# A nanobody against a Flavobacteriaceae GOLD domain protein

The target is a GOLD domain-containing protein from Flavobacteriaceae.

Target sequence: MKSISLIALFTLHLSFTACKTDDTPNDIICTLEYVYGLNVTLIDATNSNKITEDITVVATDGNYEEILTLGVDSFFGAGERAGTYTITITSANYQTYVSNPIELDANECHVIPKVIEITLQPI

Starting nanobody, numbered sequentially like the target: QWQLVESGGGLVQAGGSLRLSCTASGFDVSDALIGWYRQTAGNEREWVAFIFGGGLTSYADSVKGRFTISRDNAKNTVYLQMNSLKPEDTAVYYCAAQPPGIPEPSWGQGTPVTVSS

The predicted pose of the binder on its target:
């Protein structure tokens, strides 16, 4: 019987800043709110359950490499880093998955998050 | 612990130019959002410019066309080239960074810029 894995909650830092997005003649004011660019949810193809254990999710952009961090039930990364990403997912229990290129853009102030769902096939 | 060190501030006449430097240690500037803010006494820090991880840039409307943010990855340094300076650009200039995975921004100590008429 597998031990209950403690999910590391609240390693996600939430910055609260006022964002102003109206059409007035005022200048846009950018803050240092931290915005993750990638939000990746993994789904088991056979039972539709979310996959959070025994899995590694890597985002790459050329020479840049980041292991995405598990939040509650999704993997996060590319914080304030725009680019063209490939996601590679490896596991002892699932077939390796490699994404098509994912373009991560920014507006004037922050990266624009991509919310991504990936279905994985068990071995 | 990562650090940011600003330099390049000083006194300049209106219409002149200065280049500010922000040198980072402990992380690669190419992978971080790095920005310049400025502050006058009794006011909140005002955003000036960002350079994103990956290289995109953005500017406050008040400095567009006059200021340019750039980086030199080999020196781990971000620059703010300030041209056509005006007396209203007088402030203490701060660089700030958000290294990869680190939501809490790090701030430099600031470098004062005075633009005389």
């Amino acid at each position: 019987m597998k031990s209950i894995s403690l999910i590391a909650l609240f390693t996600l830092h939430l910055s609260f800043t006022a964002c102003k997005t109206d059409d007035t003649p005022n200048d846009i004011i950018c803050t240092l709110e931290y915005v993750y660019g990638l939000n990746v949810t993994l789904i088991d193809a056979t039972n539709s359950n979310k996959i959070t254990e025994d899995i590694t999710v890597v985002a790459t952009d050329g020479n840049y490499e980041e292991i995405l961090t598990l939040g509650v039930d999704s993997f996060f990364g590319a914080g304030e880093r725009a680019g063209t990403y490939t996601i590679t997912i490896t596991s002892a229990n699932y077939q390796t998955y490699v994404s098509n290129p994912i373009e991560l853009d920014a507006n004037e102030c922050h990266v624009i998050p991509k919310v991504i769902e990936i279905t994985l096939q068990p071995i | 612990q990562w650090q940011l060190v600003e330099s390049g501030g000083g006194l300049v006449q209106a219409g002149g130019s200065l280049r500010l430097s922000c040198t980072a240690s402990g992380f690669d500037v190419s992978d971080a959002l790095i920005g310049w803010y400025r502050q006058t006494a009794g006011n909140e820090r005002e955003w000036v410019a960002f350079i994103f991880g990956g290289g995109l840039t953005s500017y406050a409307d008040s400095v567009k066309g006059r200021f340019t943010i750039s980086r030199d990855n080999a020196k781990n340094t971000v620059y703010l080239q300030m041209n056509s300076l005006k007396p209203e650009d007088t402030a203490v200039y701060y660089c700030a960074a958000q290294p990869p995975g680190i939501p809490e921004p790090s701030w430099g100590q600031g470098t004062p810029v005075t633009v005389s008429s």

Every structure and outcome here reflects how a computational model sees the interface, and none comes from a laboratory measurement.

## The aromatic face of CDR2 and the neighboring CDR3

The first mutant carries Phe50→Trp in CDR2, where the phenylalanine rests against the target's Cys30, Leu32 and Cys109. The swap is computed to be unfavorable, and the starting design remains the baseline. Tryptophan keeps those partners and adds target Thr31 and His110, so the larger ring probably fits less comfortably despite touching more.

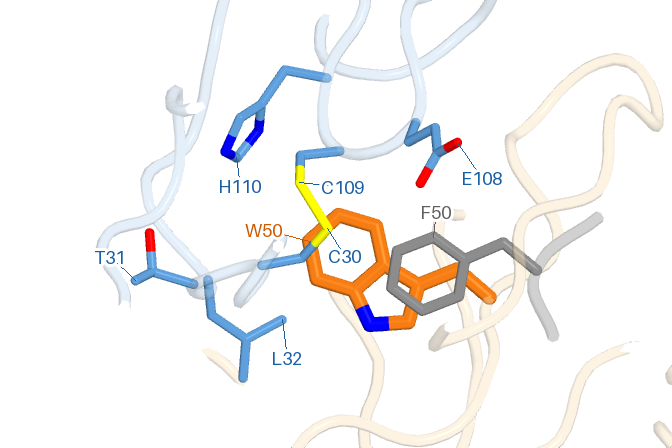
Phe50→Trp, with the old side chain in gray, the new one in orange and target residues, including Cys30, Leu32 and Cys109, in blue. Throughout, dashed lines are the polar contacts of just the one model drawn; the text counts only contacts that most of the models share.

Gln98→Ala shortens a CDR3 residue that lies against target Leu32 and Tyr34 and hydrogen-bonds to the Leu32 backbone. This mutant is superior by the score and becomes the baseline. Alanine gives up the hydrogen bond but contacts target Leu32, Glu33 and Tyr34. Elsewhere, binder Trp47, Phe52 and Ala96 gain contact with target Glu108, Glu80 and Leu32, respectively. Binder Asp31 loses target Tyr64 and its salt bridge to Arg81, and binder Gly53 loses a backbone hydrogen bond to target Ala82. The small side chain seems to let the whole nanobody settle differently.

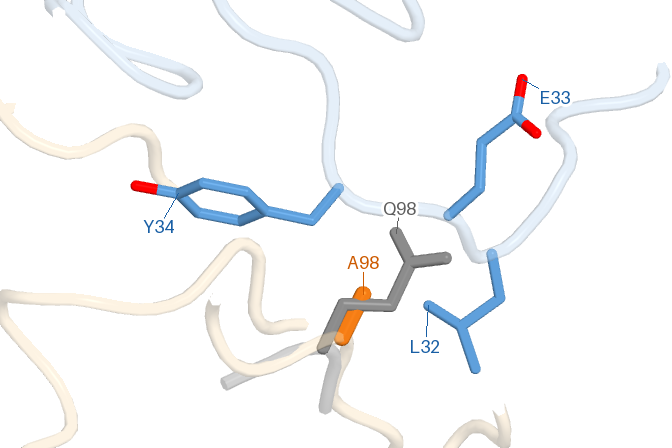
Gln98→Ala beside target Leu32, Glu33 and Tyr34, with the old binder laid onto the new pose.

Asp28→Thr in CDR1 comes together with Pro99→Ile in CDR3. The aspartate has no lasting contact with the target, and the proline only grazes target Tyr34. The pair is computed to be favorable, and both swaps join the baseline. The contacts stay the same, so they neither explain the gain nor show which swap supplies it.

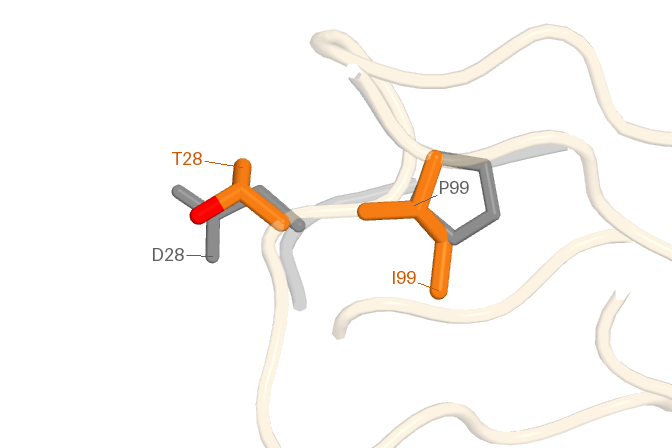
Pro99→Ile and Asp28→Thr, with no target residue close enough to be drawn.

Phe52→Arg replaces a CDR2 ring that sits against target Glu80, Ala106, Cys109 and His110. By the score, the result is far inferior to the baseline. Arginine still touches Glu80 and hydrogen-bonds to the target backbone at Asn107 and Cys109, while binder Lys64 gains a salt bridge to target Glu108. These polar links apparently cannot make up for the lost packing of the ring.

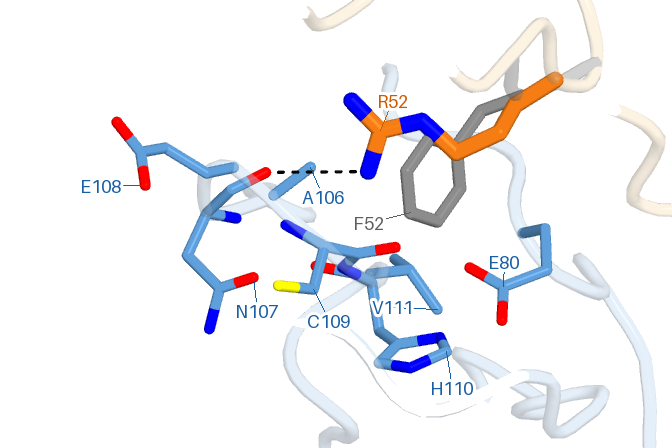
Phe52→Arg among target Glu80, Ala106, Asn107, Cys109 and His110.

## Around the target's Tyr34 and Arg81

In CDR3, Pro100→His alters a residue that leans on target Tyr34. The swap is computed to be about neutral and is not kept. Histidine retains Tyr34 and both touches and hydrogen-bonds to target Tyr36, a gain that may only offset the loss of proline's rigidity.

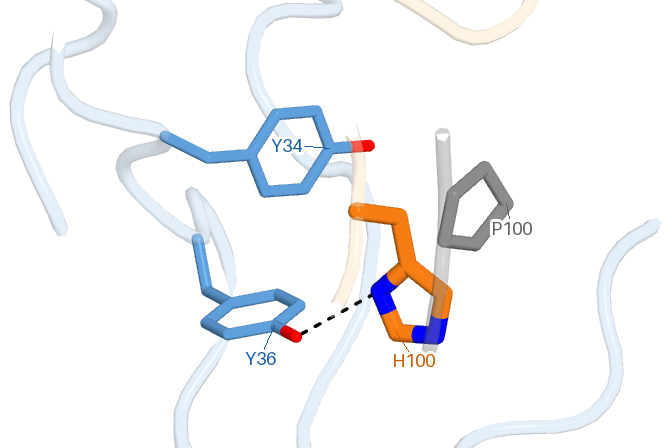
Pro100→His beside target Tyr34 and Tyr36.

Ala97→Ile enlarges a CDR3 residue in marginal contact with target Leu32. It proves strongly unfavorable in the computation. Isoleucine reaches the target no better, so the contacts offer no explanation, though its branched bulk could disturb the nanobody's own packing at the base of the loop.

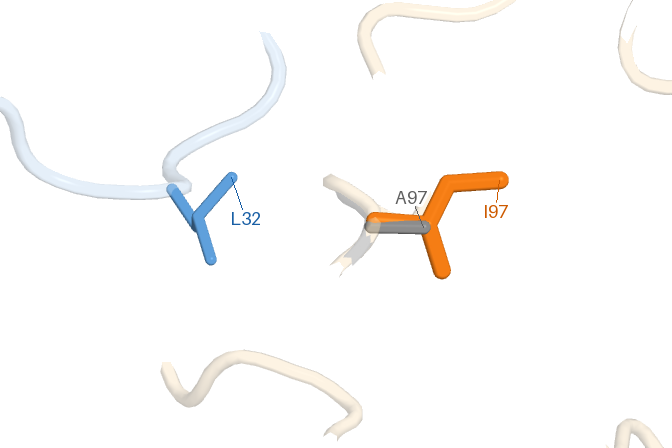
Ala97→Ile near target Leu32, with the old binder laid onto the new pose.

Gly54→His adds a side chain where CDR2 just brushes target Glu80 and Arg81. The mutant scores as far inferior. Histidine lies against target Arg81 and Ala82 and hydrogen-bonds to the Ala82 backbone. The loop may depend on glycine's small size or backbone freedom more than it profits from these contacts.

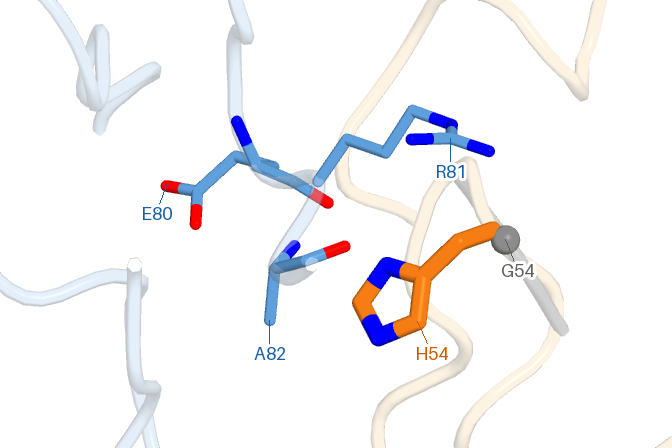
Gly54→His near target Glu80, Arg81 and Ala82, with the old binder laid onto the new pose.

Pro100→Trp returns to the proline resting on target Tyr34. This swap is computed to be unfavorable. Like histidine, tryptophan contacts Tyr34 and Tyr36 and hydrogen-bonds to the latter, and it also reaches target Thr69. Since histidine is tolerated, the cost plausibly lies in accommodating the larger ring.

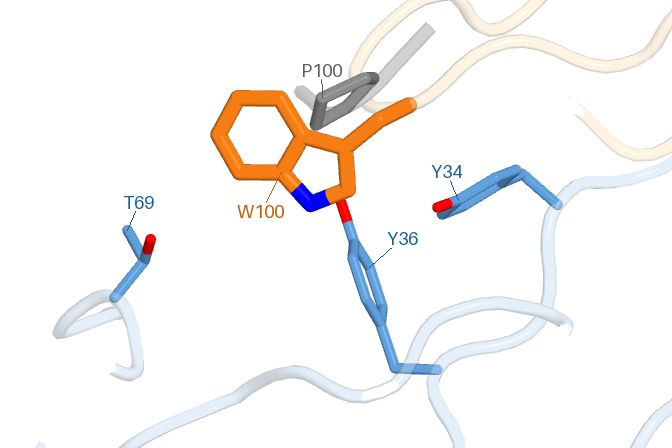
Pro100→Trp with target Tyr34, Tyr36 and Thr69.

## CDR2 and the target loop around Cys109

One mutant combines Ala32→Leu in CDR1 with Ser58→Arg in CDR2. The alanine skims target Tyr34, while the serine touches target Glu108 and hydrogen-bonds to its backbone. The combination is inferior by the score. Arg58 forms a salt bridge to target Asp105, hydrogen-bonds to the backbone of Ala106 and Asn107, and lies along Asn107 and Glu108. The new leucine, however, finds no stable partner, binder Asp31 loses its backbone hydrogen bond to target Tyr34, and binder Ala98 parts from target Glu33 and Tyr34. Those losses may outweigh the gains, but neither swap can be blamed alone.

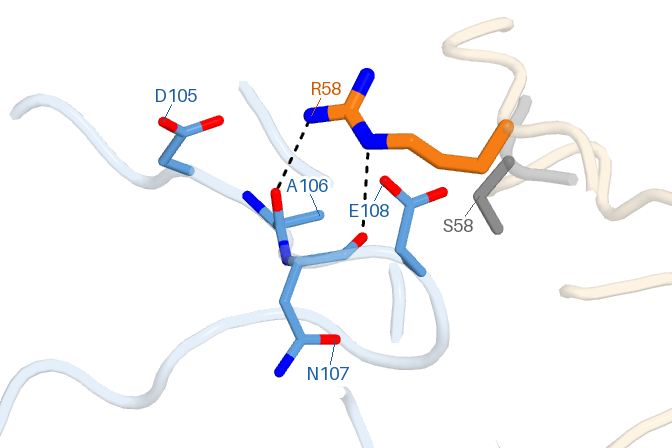
Ser58→Arg beside target Asp105, Ala106, Asn107 and Glu108.

Phe52→Tyr adds a hydroxyl to the ring that meets target Glu80, Ala106, Cys109 and His110. The computed effect is strongly unfavorable. Tyrosine keeps Glu80 and Cys109 and hydrogen-bonds to the Cys109 backbone, but loses Ala106 and His110. Binder Phe50 trades target Cys109 for Thr31, and binder Trp47 picks up target Ile29. Satisfying the hydroxyl probably draws the ring out of place and shifts its neighbors.

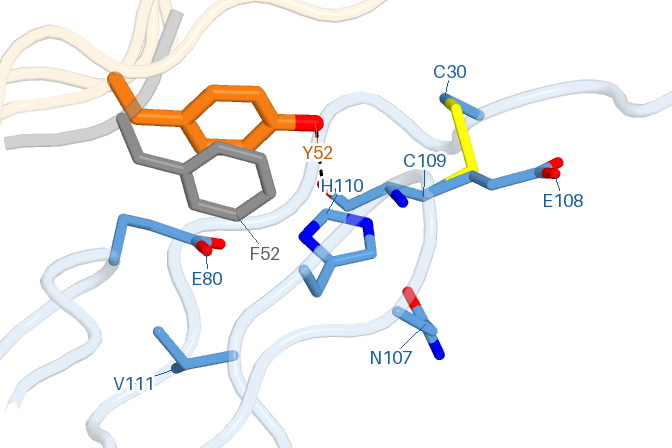
Phe52→Tyr among target Cys30, Glu80, Cys109 and His110.

Leu56→Val and Ala98→Met change a CDR2 leucine that scarcely reaches target Ala82 and the CDR3 alanine set against target Leu32, Glu33 and Tyr34. Together they score as far inferior to the baseline. Valine makes no lasting contact, and methionine keeps alanine's partners. Binder Phe52 loses target Ala106, while binder Lys64 gains a salt bridge to target Glu108. A long side chain at 98 may undo the fit that alanine allows, although the valine could also contribute.

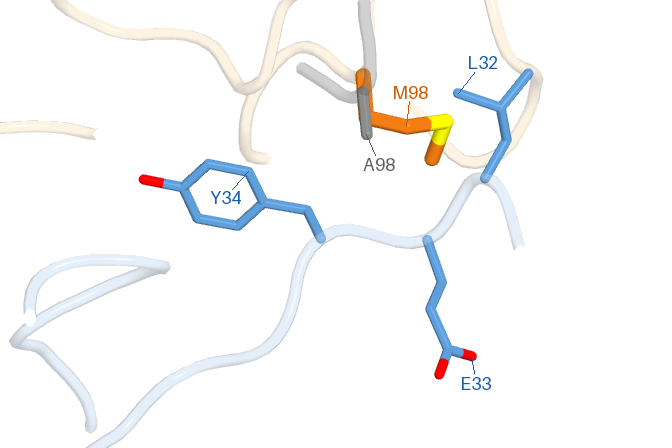
Ala98→Met against target Leu32, Glu33 and Tyr34.

## The face that meets the target's Glu80

Asp31→Tyr and Leu33→Asp both lie in CDR1, where the Asp31 backbone hydrogen-bonds to target Tyr34 and Leu33 rests on target Glu80. This mutant is computed to be strongly unfavorable. The model cannot place it reliably, so its contacts are unknown. Repulsion between the new aspartate and Glu80 is a plausible cause, but the paired swaps leave that open.

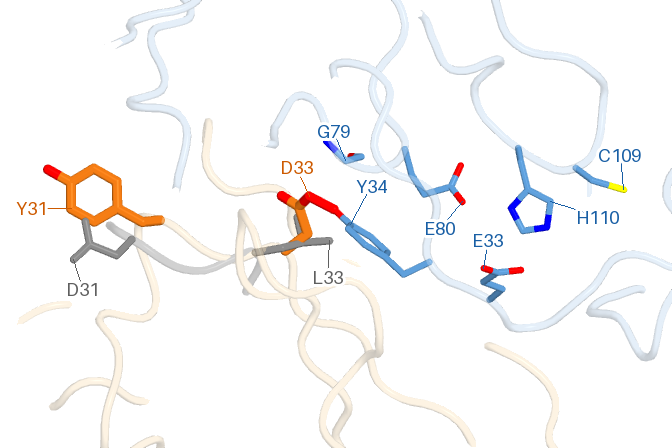
Leu33→Asp and Asp31→Tyr near target Glu33, Tyr34, Gly79 and Glu80.

Phe52→Asn removes the ring lying on target Glu80, Ala106, Cys109 and His110, and the accompanying Ser106→Met changes a CDR3 residue that grazes target Leu32. The score marks the pair as far inferior. No dependable binding arrangement emerges. Loss of the ring is the likelier cause, given the other swaps at 52, though methionine is not tested alone.

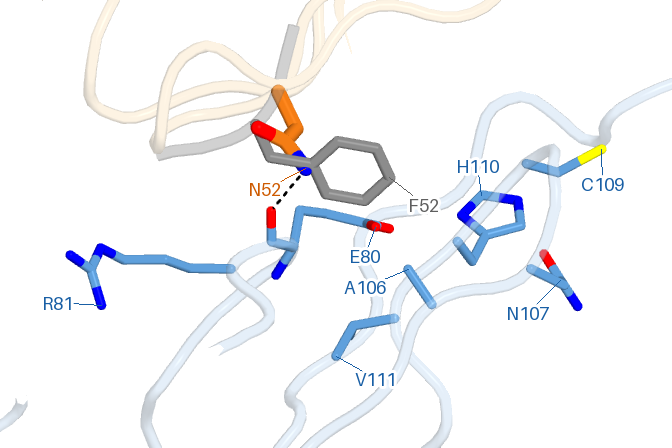
Phe52→Asn among target Glu80, Ala106, Cys109 and His110.

Phe50→Trp with Phe52→Asn alters both CDR2 rings, the first touching target Cys30, Leu32 and Cys109 and the second spanning Glu80 and the Cys109 loop. The combination is computed to be strongly unfavorable. Its position on the target is uncertain, and a larger ring at 50 apparently does not compensate for removing the one at 52.

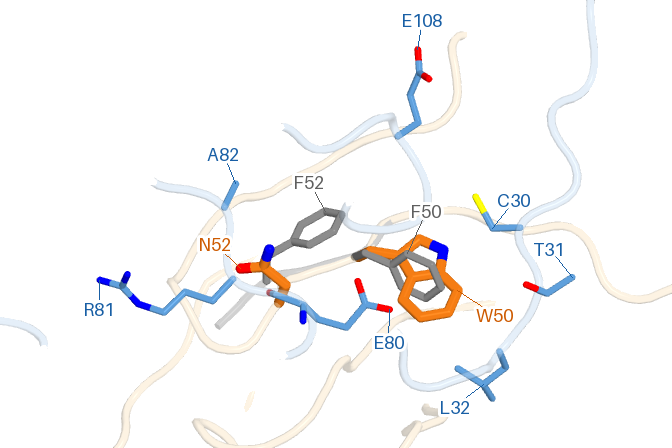
Phe50→Trp and Phe52→Asn near target Cys30, Leu32 and Glu80, with the mutant laid onto the earlier design's pose.

## Peripheral side chains and backbone contacts

Ala32→Val modestly enlarges the CDR1 residue that skims target Tyr34. It is about equivalent by the score, and the baseline stands. Valine touches Tyr34 just as lightly, while binder Asp31 loses its backbone hydrogen bond to that residue, suggesting that this bond matters little by itself.

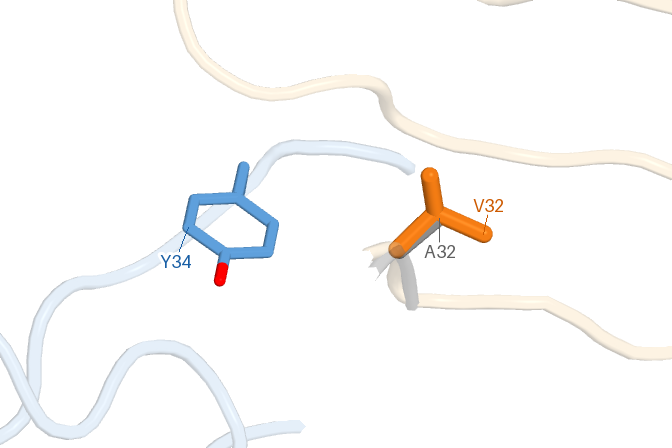
Ala32→Val beside target Tyr34.

Ser106→Thr adds a methyl group to the CDR3 serine at the fringe of target Leu32. The computed effect is about neutral, so serine stays. Threonine makes the same glancing contact, probably too peripheral to matter.

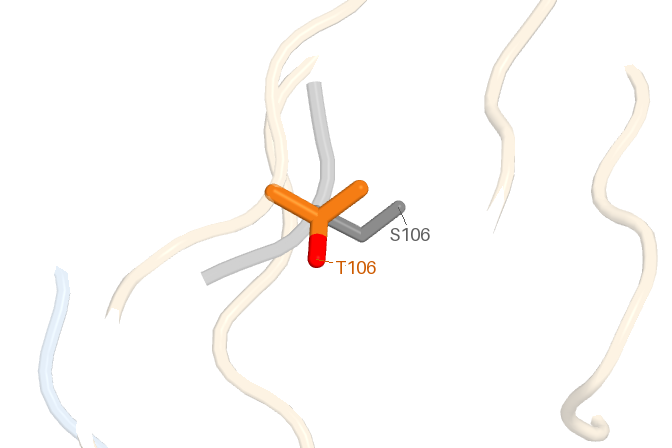
Ser106→Thr, with no target residue close enough to be drawn.

Gly53→Ala changes a CDR2 residue whose backbone hydrogen-bonds to the backbone of target Glu80. The swap is computed to be favorable and enters the baseline. Alanine keeps that bond and adds no new partner, so the contacts do not account for the gain. Its methyl group may steady the loop in a suitable shape.

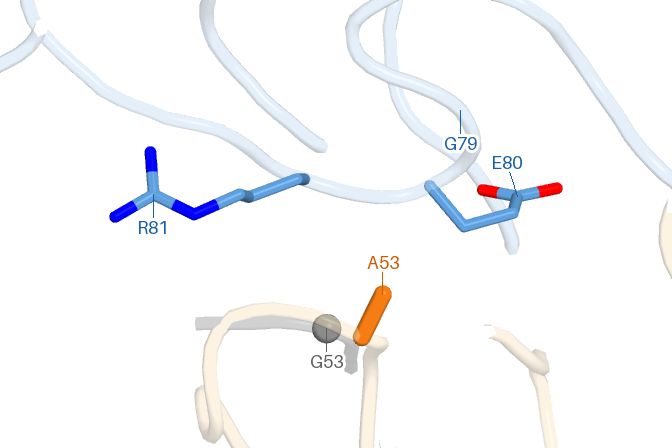
Gly53→Ala near target Gly79, Glu80 and Arg81, with the old binder laid onto the new pose.

Asp31→Ile removes the charge from the CDR1 residue whose backbone bonds to target Tyr34. The mutant scores about level with the new baseline and is not carried forward. The hydrogen bond persists, presumably because it does not involve the binder's side chain.

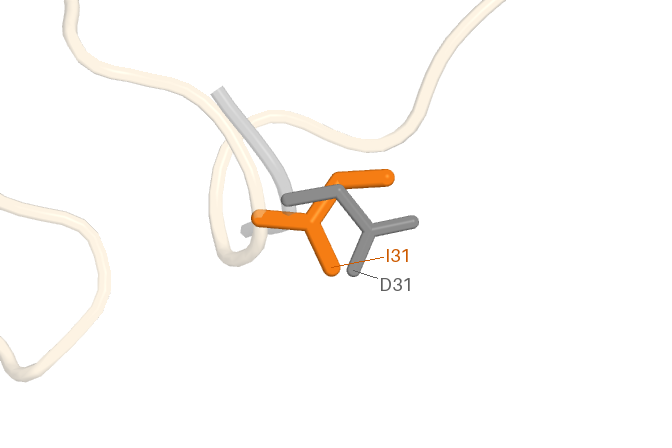
Asp31→Ile, with no target residue close enough to be drawn.

## The interface as a whole

The best design of the series carries Asp28→Thr, Gly53→Ala, Gln98→Ala and Pro99→Ile. It is far superior to the start by the score, and its interface is predicted with confidence.

Final sequence: QWQLVESGGGLVQAGGSLRLSCTASGFTVSDALIGWYRQTAGNEREWVAFIFAGGLTSYADSVKGRFTISRDNAKNTVYLQMNSLKPEDTAVYYCAAAIPGIPEPSWGQGTPVTVSS

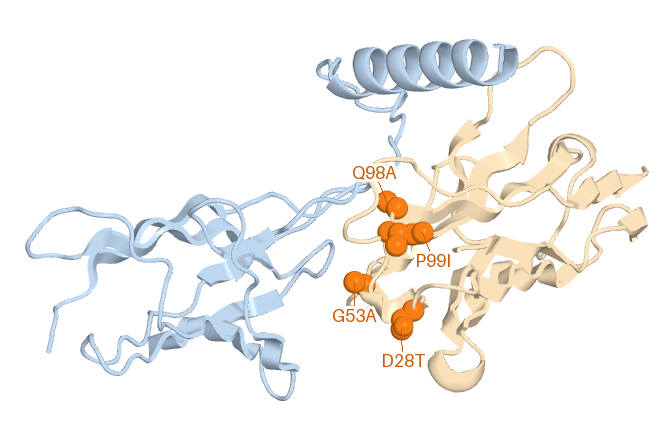
The whole final complex, with the target in pale blue, the binder in pale orange and the side chains that differ from the start as orange spheres.

The predictions favor a largely aromatic, nonpolar surface laid against the target's loops. Binder Phe52 spans target Glu80 and the loop from Ala106 to His110, and is strongly preferred to tyrosine or arginine. Beside it, Phe50 covers target Cys30, Leu32 and Cys109 and is preferred to tryptophan. The binder's Tyr37, Ala96, Pro105 and Trp107 also gather around target Leu32, its Trp47 meets target Cys30 and Glu108, and its Leu33 rests on target Glu80. Hydrogen bonds from binder Tyr37, Ala53 and Ser58 reach the target backbone at Cys30, Glu80 and Glu108, respectively.

Around this surface, the predictions favor small binder residues: alanine at 53, 97 and 98, and glycine at 54. They tolerate isoleucine at 31, valine at 32, histidine at 100 and threonine at 106. They argue against polar groups at 52, added bulk at 50, 54 or 97, tryptophan at 100 and, less certainly, a negative charge at 33. On this target, extra hydrogen bonds and salt bridges are not expected to strengthen binding when they come at the expense of close packing.